# Designing a minibinder for a 23S rRNA methyltransferase

The target is 23S rRNA (adenine(2503)-C(2))-methyltransferase from Bacillota, possibly a single domain of it.

Target sequence: MTLTGFLSPDCERGCKSMEMVRPAARRSVGETQPPLPSIYSLTLDELKEWLVAQGEKPFRATQIYEWLYQNRVTDFADMTNLPKRLREQLASSFSITTLKTVVKQTSKDGTIKFLFELHDGYSIETVLMRHNYGNSVCVTTQVGCRIGCTFCASTLGGLKRHLEAGEIVAQVVQVQKALDDTNERVSSIVVMGIGEPFDNYDALIKFLRIVNHPKG

Starting minibinder, 69 residues: QSEKEVKARIERQLRRAELIKKEFKGKSNYKNIKKGVDRLLAEFLMRLAKEYPSLLPYIFPLLVKVLHQ

Predicted complex (target, then binder):
């Protein structure tokens, strides 16, 4: 799995398309309650600690990770090898982040550009690059860009916020779910090289810990 | 933006890149993580060199080091 910054000519085509469908200014956040924290933001060790605090055995963390990342369930009730009480505790404590696909654009070369809507109404771009040798997903770590970038029109509004680790993870999960329909896999992950690449250090390093795990 | 401010931005990115690499040193996918971090850093440095040509004597040695790691 390769983590790289990536800029390509397709970034400009994506920006032009996104201008036509540019997400509206974030809807009033005061009308939308923040969701529960995303379980995708927890490293395996953090999940083990949470389980112990709930009176559960830490080996359950691996079972939960398998449900999240191998089966890609979106409902804790589907984790049927867990006790019902634990499934209810998970559902009351966390969300499983699901990104709403607002725009999906497929290029002639098989590249797919997604515009995903976040829980607070902001939108982000994720790019699936399909090749004979494998599929790469280019993930976004921030909403907007502090530095003018040719990738998207969102630079007009500047940086809105950094993504949490779970919002970065959810991009990979969502793209992999789309590939499941054609029995393909994400073979590499590229971090989108916009702005200052390590400004979202805390979320990025946590994302790397999560995806670097054998079960993630 | 002053040259001092740009240098501070560069140093922050270099430090954070090094912390990420240090975290994963010795782990199974370290090579891939190092490659990705170094590529992001090189792309950042190249963008700054274009934006601030007067800093090229400062940026160029850093870029060479990153590309030769």
């Amino acid at each position: 799995m390769t983590l790289t910054g990536f800029l390509s000519p397709d970034c400009e085509r994506g920006c032009k398309s996104m201008e036509m469908v540019r997400p509206a200014a974030r809807r009033s956040v005061g009308e939308t309650q923040p969701p529960l924290p995303s379980i995708y933001s927890l490293t395996l060790d953090e999940l083990k600690e949470w389980l112990v605090a709930q009176g559960e055995k830490p080996f359950r963390a691996t079972q939960i990770y398998e449900w999240l990342y191998q089966n890609r369930v979106t409902d804790f009730a589907d984790m049927t090898n867990l006790p019902k009480r634990l499934r209810e505790q998970l559902a009351s404590s966390f969300s499983i982040t699901t990104l709403k696909t607002v725009v999906k654009q497929t290029s002639k070369d098989g590249t797919i550009k997604f515009l995903f809507e976040l829980h607070d109404g902001y939108s982000i771009e994720t790019v699936l690059m399909r090749h004979n040798y494998g599929n790469s997903v280019c993930v976004t770590t921030q909403v907007g860009c502090r530095i003018g970038c040719t990738f998207c029109a969102s630079t007009l509004g500047g940086l809105k916020r950094h993504l949490e680790a779970g919002e970065i993870v959810a991009q990979v999960v969502q793209v992999q779910k789309a590939l499941d329909d054609t029995n393909e896999r994400v073979s590499s992950i590229v971090v989108m090289g916009i702005g200052e690449p390590f400004d979202n250090y805390d979320a990025l390093i946590k994302f790397l810990r999560i995806v670097n795990h054998p079960k993630g | 933006q002053s040259e001092k401010e740009v240098k501070a931005r560069i140093e922050r990115q270099l430090r954070r890149a090094e912390l990420i690499k240090k975290e994963f040193k010795g782990k199974s996918n370290y090579k891939n993580i190092k490659k990705g971090v170094d590529r992001l850093l090189a792309e950042f440095l190249m963008r700054l060199a274009k934006e601030y040509p007067s800093l090229l004597p400062y940026i160029f040695p850093l870029l060479v080091k990153v590309l030769h790691q």

The target site includes a loop from M192 to E196, the neighbouring V191, helical residues from P197 to N212, and a loop near the N-terminus. It mixes nonpolar and aromatic side chains such as F198, Y201 and I205 with the charges of E196, D199 and R209.

All structures and outcomes here are computed, not measured in an assay. Each variant changes the binder and is compared with the parent sequence, the best design so far.

## Variant 1

Binder L40 rests against target G5, V191, P197 and F198, while binder E43 grazes G5 and F6. Is L to I at position 40, with E to F at position 43, affinity-enhancing, affinity-reducing or affinity-neutral?

Prediction: Affinity-reducing, so the parent sequence stays. I40 keeps only target P197 and F198, and F43 finds no stable partner. Leucine's shape may fit better, though the changes are not separated.

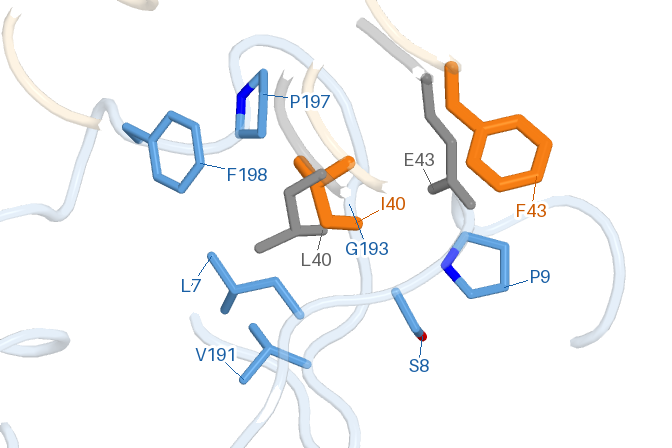
L to I at position 40 and E to F at position 43, with old side chains gray, new ones orange, and target residues including V191, P197 and F198 blue. Dashes in these pictures mark polar contacts in a single prediction; a bond that most other predictions lack is treated as absent in the text.

## Variant 2

Binder N32 touches target T2, and binder L40 covers the patch around V191 and P197. Does N to S at position 32, with L to S at position 40, sacrifice binding strength?

Prediction: Yes, strength is sacrificed. The binder shifts, with S32 brushing target F6 and S40 meeting L7 and F198. Small, polar serine probably covers the nonpolar patch poorly.

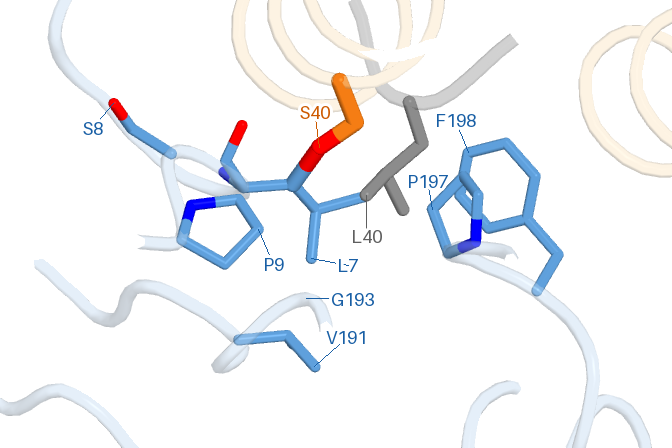
L to S at position 40, with target L7, V191, P197 and F198.

## Variant 3

Binder R9 forms a salt bridge with target E196, and binder G36 skims L3, T4 and G5. With R to K at position 9 and G to A at position 36, does the binder become less sticky?

Prediction: Yes, far less sticky. K9 keeps the salt bridge, and binder A36 and L40 both reach target F6. These contacts do not explain the loss.

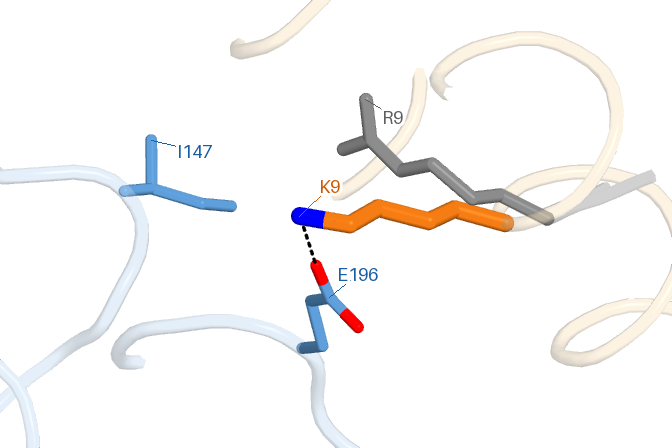
R to K at position 9, with target I147 and E196.

## Variant 4

Binder A17 in the first helix and L40 in the second both touch target F198. What is the verdict on A to E at position 17 with L to I at position 40?

Prediction: Very unfavourable, with much weaker binding. The binder cannot be placed reliably. A carboxylate beside the nonpolar ring may add to any cost of isoleucine.

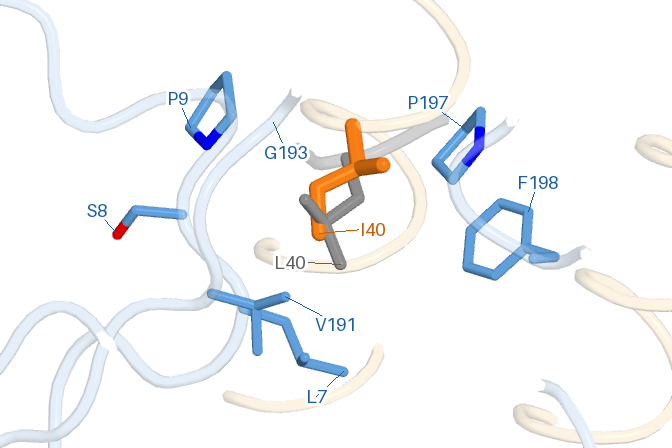
L to I at position 40, with target V191, P197 and F198.

## Variant 5

Binder K27, in a loop, has no lasting partner, and binder R39 grazes target T4 and G5. Does K to L at position 27, with R to H at position 39, give a stronger binder, a weaker binder or no change?

Prediction: A weaker binder. H39 holds no stable contact, while L27 settles against target N212 and binder N29 loses its packing there. The new contact may simply displace a useful one.

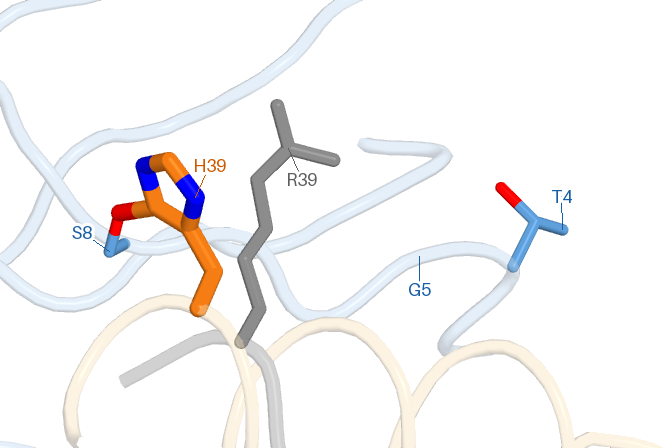
R to H at position 39, with target T4, G5 and S8.

## Variant 6

Binder E23 touches target I205 and pairs with R209, while binder V37 meets F198. What is the likely effect of E to R at position 23 with V to T at position 37?

Prediction: Likely a large loss in binding. Both new side chains retain the packing, but R23 puts a positive charge beside target R209. Trading a salt bridge for repulsion is a plausible cause.

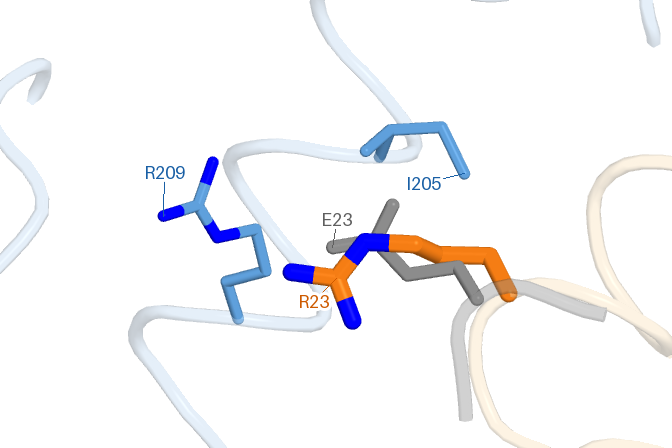
E to R at position 23, with target I205 and R209.

## Variant 7

Binder G36 skims the target's N-terminal loop, and binder V37 touches F198. Does G to L at position 36, with V to I at position 37, enhance affinity, reduce it or leave it alone?

Prediction: Affinity is reduced. L36 reaches target V191 and I37 keeps F198, but the binder moves and its R16 loses a hydrogen bond to the target D199 backbone. Added bulk may force that movement.

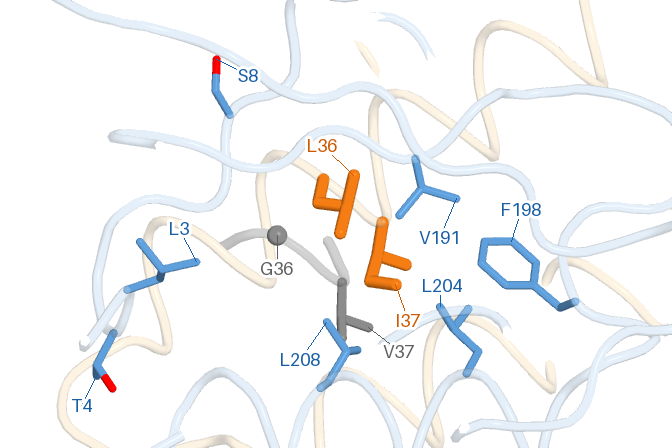
G to L at position 36 and V to I at position 37, with target L3, T4, V191 and F198.

## Variant 8

Binder E23 pairs with target R209, and binder I33 lightly contacts L3, L208 and N212. Does E to Q at position 23, with I to L at position 33, cost binding strength?

Prediction: Yes, strength is lost. The binder repositions, L33 meets target F6, and Q23 hydrogen-bonds to R209. A neutral amide may be a poor substitute for the charge pair.

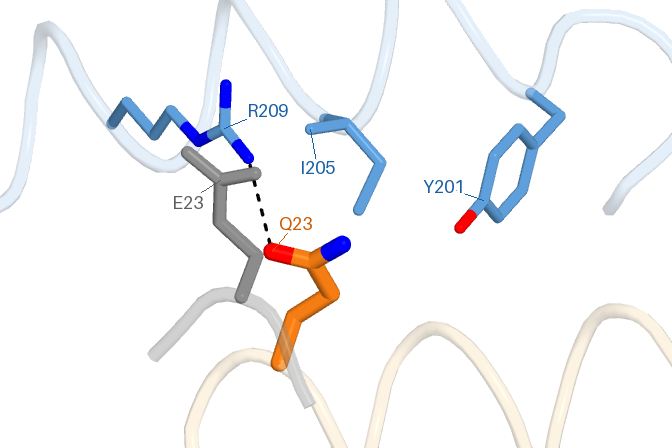
E to Q at position 23, with target Y201, I205 and R209.

## Variant 9

Binder F24 lies against target L208, R209 and N212, while binder R47 hydrogen-bonds to the G193 and G195 backbone. With F to Q at position 24 and R to Q at position 47, does stickiness fall?

Prediction: Yes, sharply. No dependable arrangement of the complex emerges. Removing an aromatic ring and a positive charge may loosen both ends of the interface.

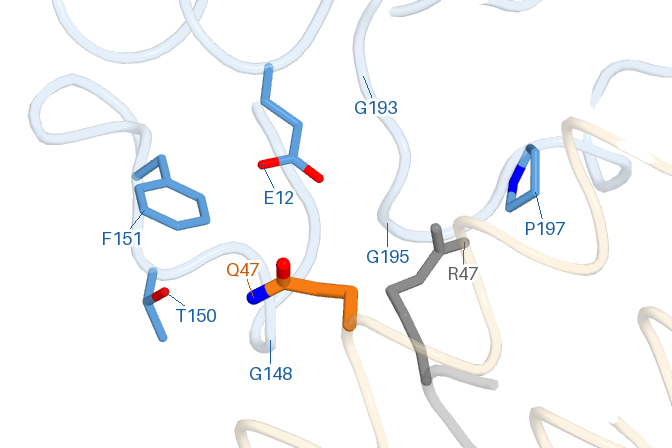
R to Q at position 47, with target G193, G195 and P197.

## Variant 10

Binder R16 and L19 both touch target Y201, and R16 also hydrogen-bonds to the target backbone at F198 and D199. What is the verdict on R to W at position 16 with L to F at position 19?

Prediction: Unfavourable, with far weaker binding. Both rings contact target Y201, and W16 touches F198, but the backbone hydrogen bonds vanish. Aromatic packing apparently cannot replace them.

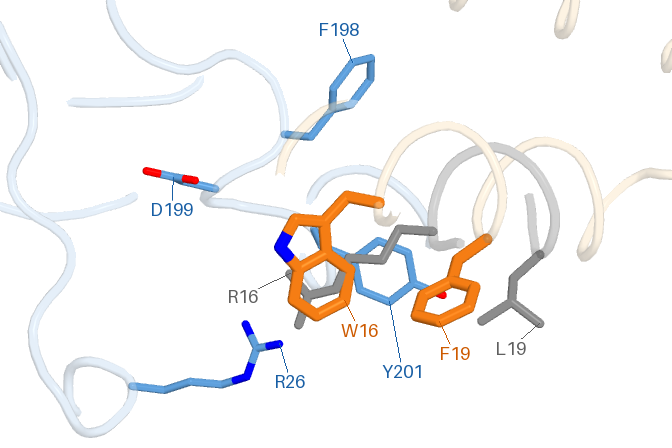
R to W at position 16 and L to F at position 19, with target F198, D199 and Y201.

## Variant 11

Binder R9 pairs with target E196, and binder F24 covers L208, R209 and N212. Where does R to N at position 9, with F to M at position 24, belong: stronger, weaker or unchanged?

Prediction: A much weaker binder. N9 makes a hydrogen bond to target E196, M24 meets I205 and L208, and binder N29 loses its packing with N212. The missing charge and the missing ring may both matter.

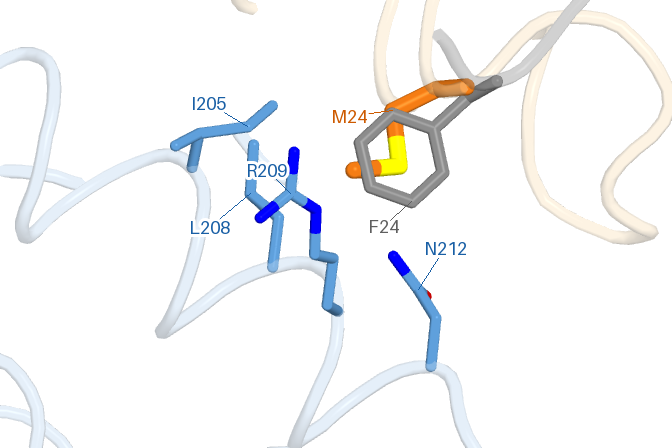
F to M at position 24, with target I205, L208, R209 and N212.

## Variant 12

Binder I20 sits against target F198 and Y201, and binder R47 bonds to the G193 and G195 backbone. What is the likely effect of I to E at position 20 with R to K at position 47?

Prediction: Likely a large loss in binding. The binder's placement becomes uncertain. Lysine preserves the positive charge, so the acid facing aromatic rings is the likelier cause.

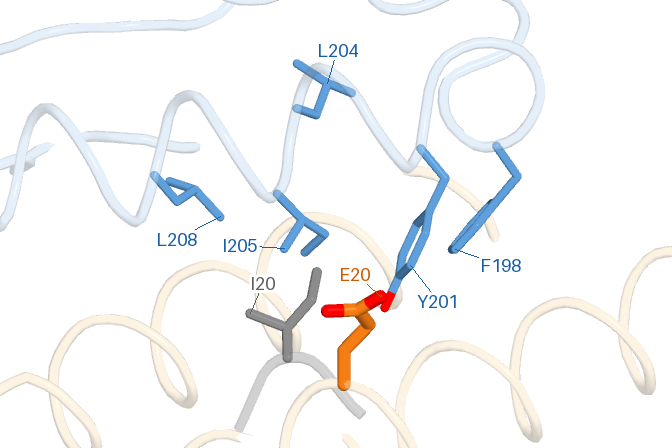
I to E at position 20, with target F198, Y201, L204 and I205.

## Variant 13

Binder Q13 hydrogen-bonds to target E196, D199 and the F198 backbone, while binder L19 touches Y201. Is Q to R at position 13, with L to V at position 19, affinity-enhancing, affinity-reducing or affinity-neutral?

Prediction: Strongly affinity-reducing. There is no reliable bound arrangement to inspect. Despite the nearby acids, arginine may be too long for this spot.

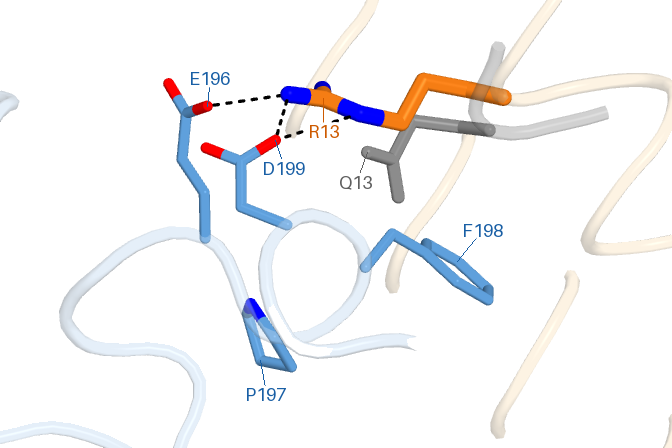
Q to R at position 13, with target E196, F198 and D199.

## Variant 14

Binder S28, in the loop, has no regular partner, and binder L41 contacts target F198. Does S to P at position 28, with L to A at position 41, sacrifice binding strength?

Prediction: No, strength improves, and both changes enter the parent sequence. The P28 backbone hydrogen-bonds to target N212, while A41 only grazes F198. Binder N29 trades packing at target N212 for L3, and binder N32 and I33 gain T4 and L3, respectively. Proline may stiffen the loop in a useful shape, but neither change is tested alone.

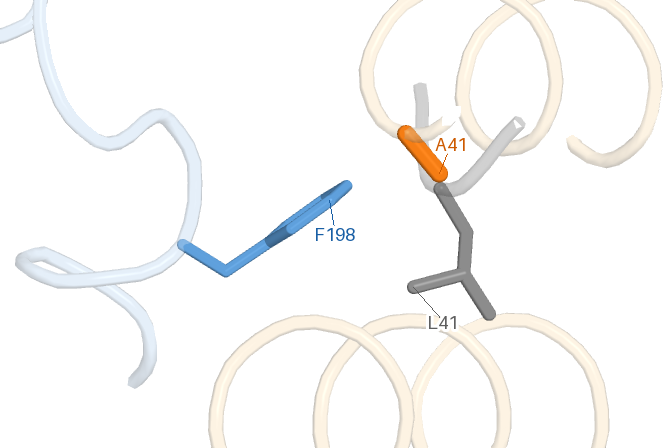
L to A at position 41, with target F198.

## Variant 15

Binder Q13 bonds to target E196 and D199, and binder A17 touches F198. With Q to F at position 13 and A to V at position 17, does the binder become less sticky?

Prediction: Yes, far less sticky. Both new residues touch target F198, but position 13 loses its hydrogen bonds. The binder shifts, and its R12 loses salt bridges to target E196 and D199. Nonpolar bulk probably disrupts this polar network.

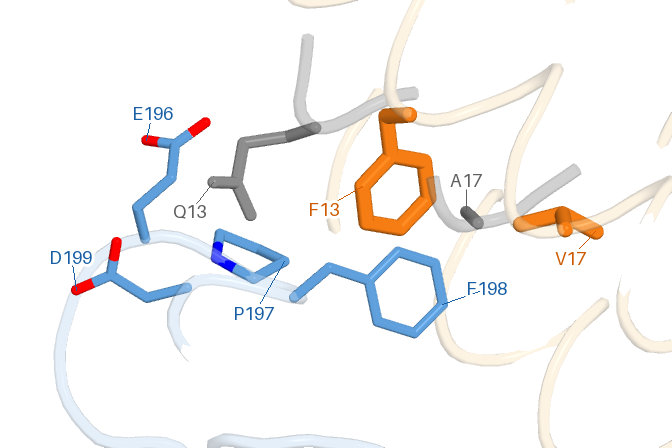
Q to F at position 13 and A to V at position 17, with target E196, P197, F198 and D199.

## Variant 16

Binder I20 now touches target F198, Y201 and I205, while binder L40 covers F6, V191, P197 and F198. What is the verdict on I to L at position 20 with L to G at position 40?

Prediction: Unfavourable, with weaker binding. L20 reaches target F6, F198, Y201, L204 and L208, but G40 makes only glancing contact, and binder R47 loses its bond to G193. Glycine probably leaves a gap and may loosen the helix.

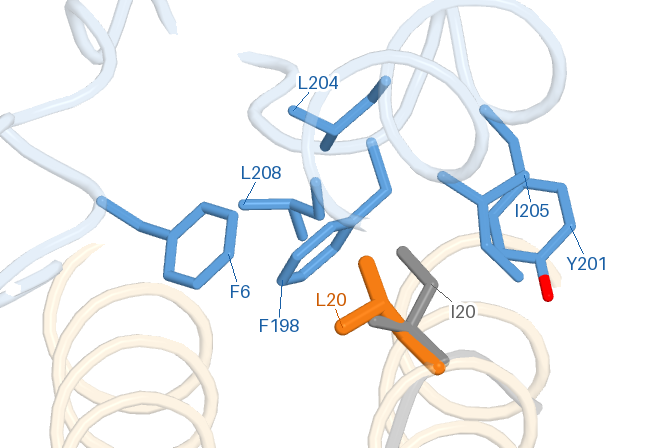
I to L at position 20, with target F6, F198, Y201, L204 and L208.

## Variant 17

Binder E23 pairs with target R209, and binder F44 rests on E196 and P197. Does E to Q at position 23, with F to Y at position 44, make the binder stronger, weaker or no different?

Prediction: A weaker binder. Y44 adds a hydrogen bond to target E196, but Q23 only hydrogen-bonds to R209, and binder F24 and P28 lose contacts with N212. As in variant 8, the lost charge pair may be responsible.

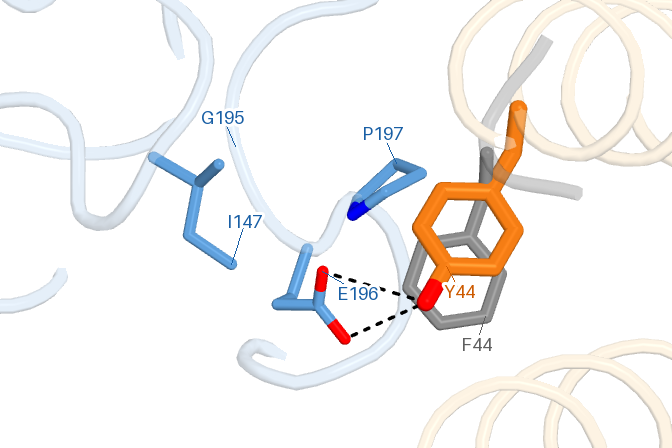
F to Y at position 44, with target G195, E196 and P197.

## Variant 18

Binder Q13 bonds to target E196, D199 and the F198 backbone, and binder R47 to the G193 and G195 backbone. What is the likely effect of Q to N at position 13 with R to K at position 47?

Prediction: Likely a gain in binding, and both changes are kept. N13 still touches target F198 and bonds to D199. K47 keeps the backbone bonds and adds a salt bridge to target E196. Binder R9 and R12 give up their bridges to that acid, and R9 pairs with D199 instead. The two changes together may match the charges better.

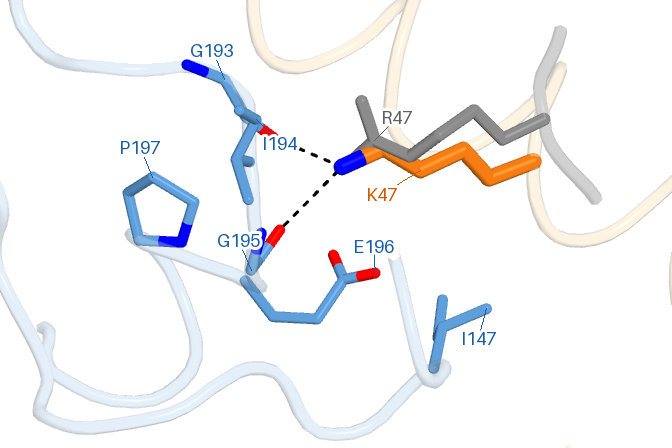
R to K at position 47, with target G193, G195 and E196.

## The resulting design

Variant 18 is the best design, with a confidently modelled interface and far better predicted binding than the start. It carries Q to N at position 13, S to P at position 28, L to A at position 41 and R to K at position 47.

Final sequence: QSEKEVKARIERNLRRAELIKKEFKGKPNYKNIKKGVDRLAAEFLMKLAKEYPSLLPYIFPLLVKVLHQ

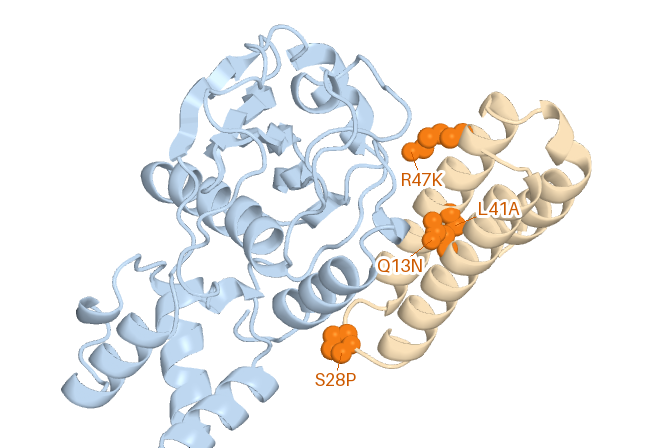
The whole final complex, with the target pale blue, the binder pale orange, and side chains that differ from the start as orange spheres.

## What this target wants

Because the changes come in pairs, preferences at single positions are inferences.

The predictions favour a nonpolar core around target F198, built from a small binder A17 and aliphatic I20, V37 and L40. Nearby, binder F44 rests on target E196. Toward target R209 and N212, they favour an acid at binder position 23, an aromatic ring at 24, and proline at 28, accompanied by alanine at 41.

Around target E196, D199 and the adjoining backbone, they favour arginines at binder positions 9, 12 and 16, an amide at 13 and a positive charge at 47. Asparagine with lysine is the best pairing tried at those last two positions.

The predictions disfavour acids at binder positions 17 and 20, loss of the negative charge at 23, large side chains at 13, added bulk at 36, and replacement of L40. New packing contacts alone are no assurance of better predicted binding, especially when hydrogen bonds or salt bridges are lost.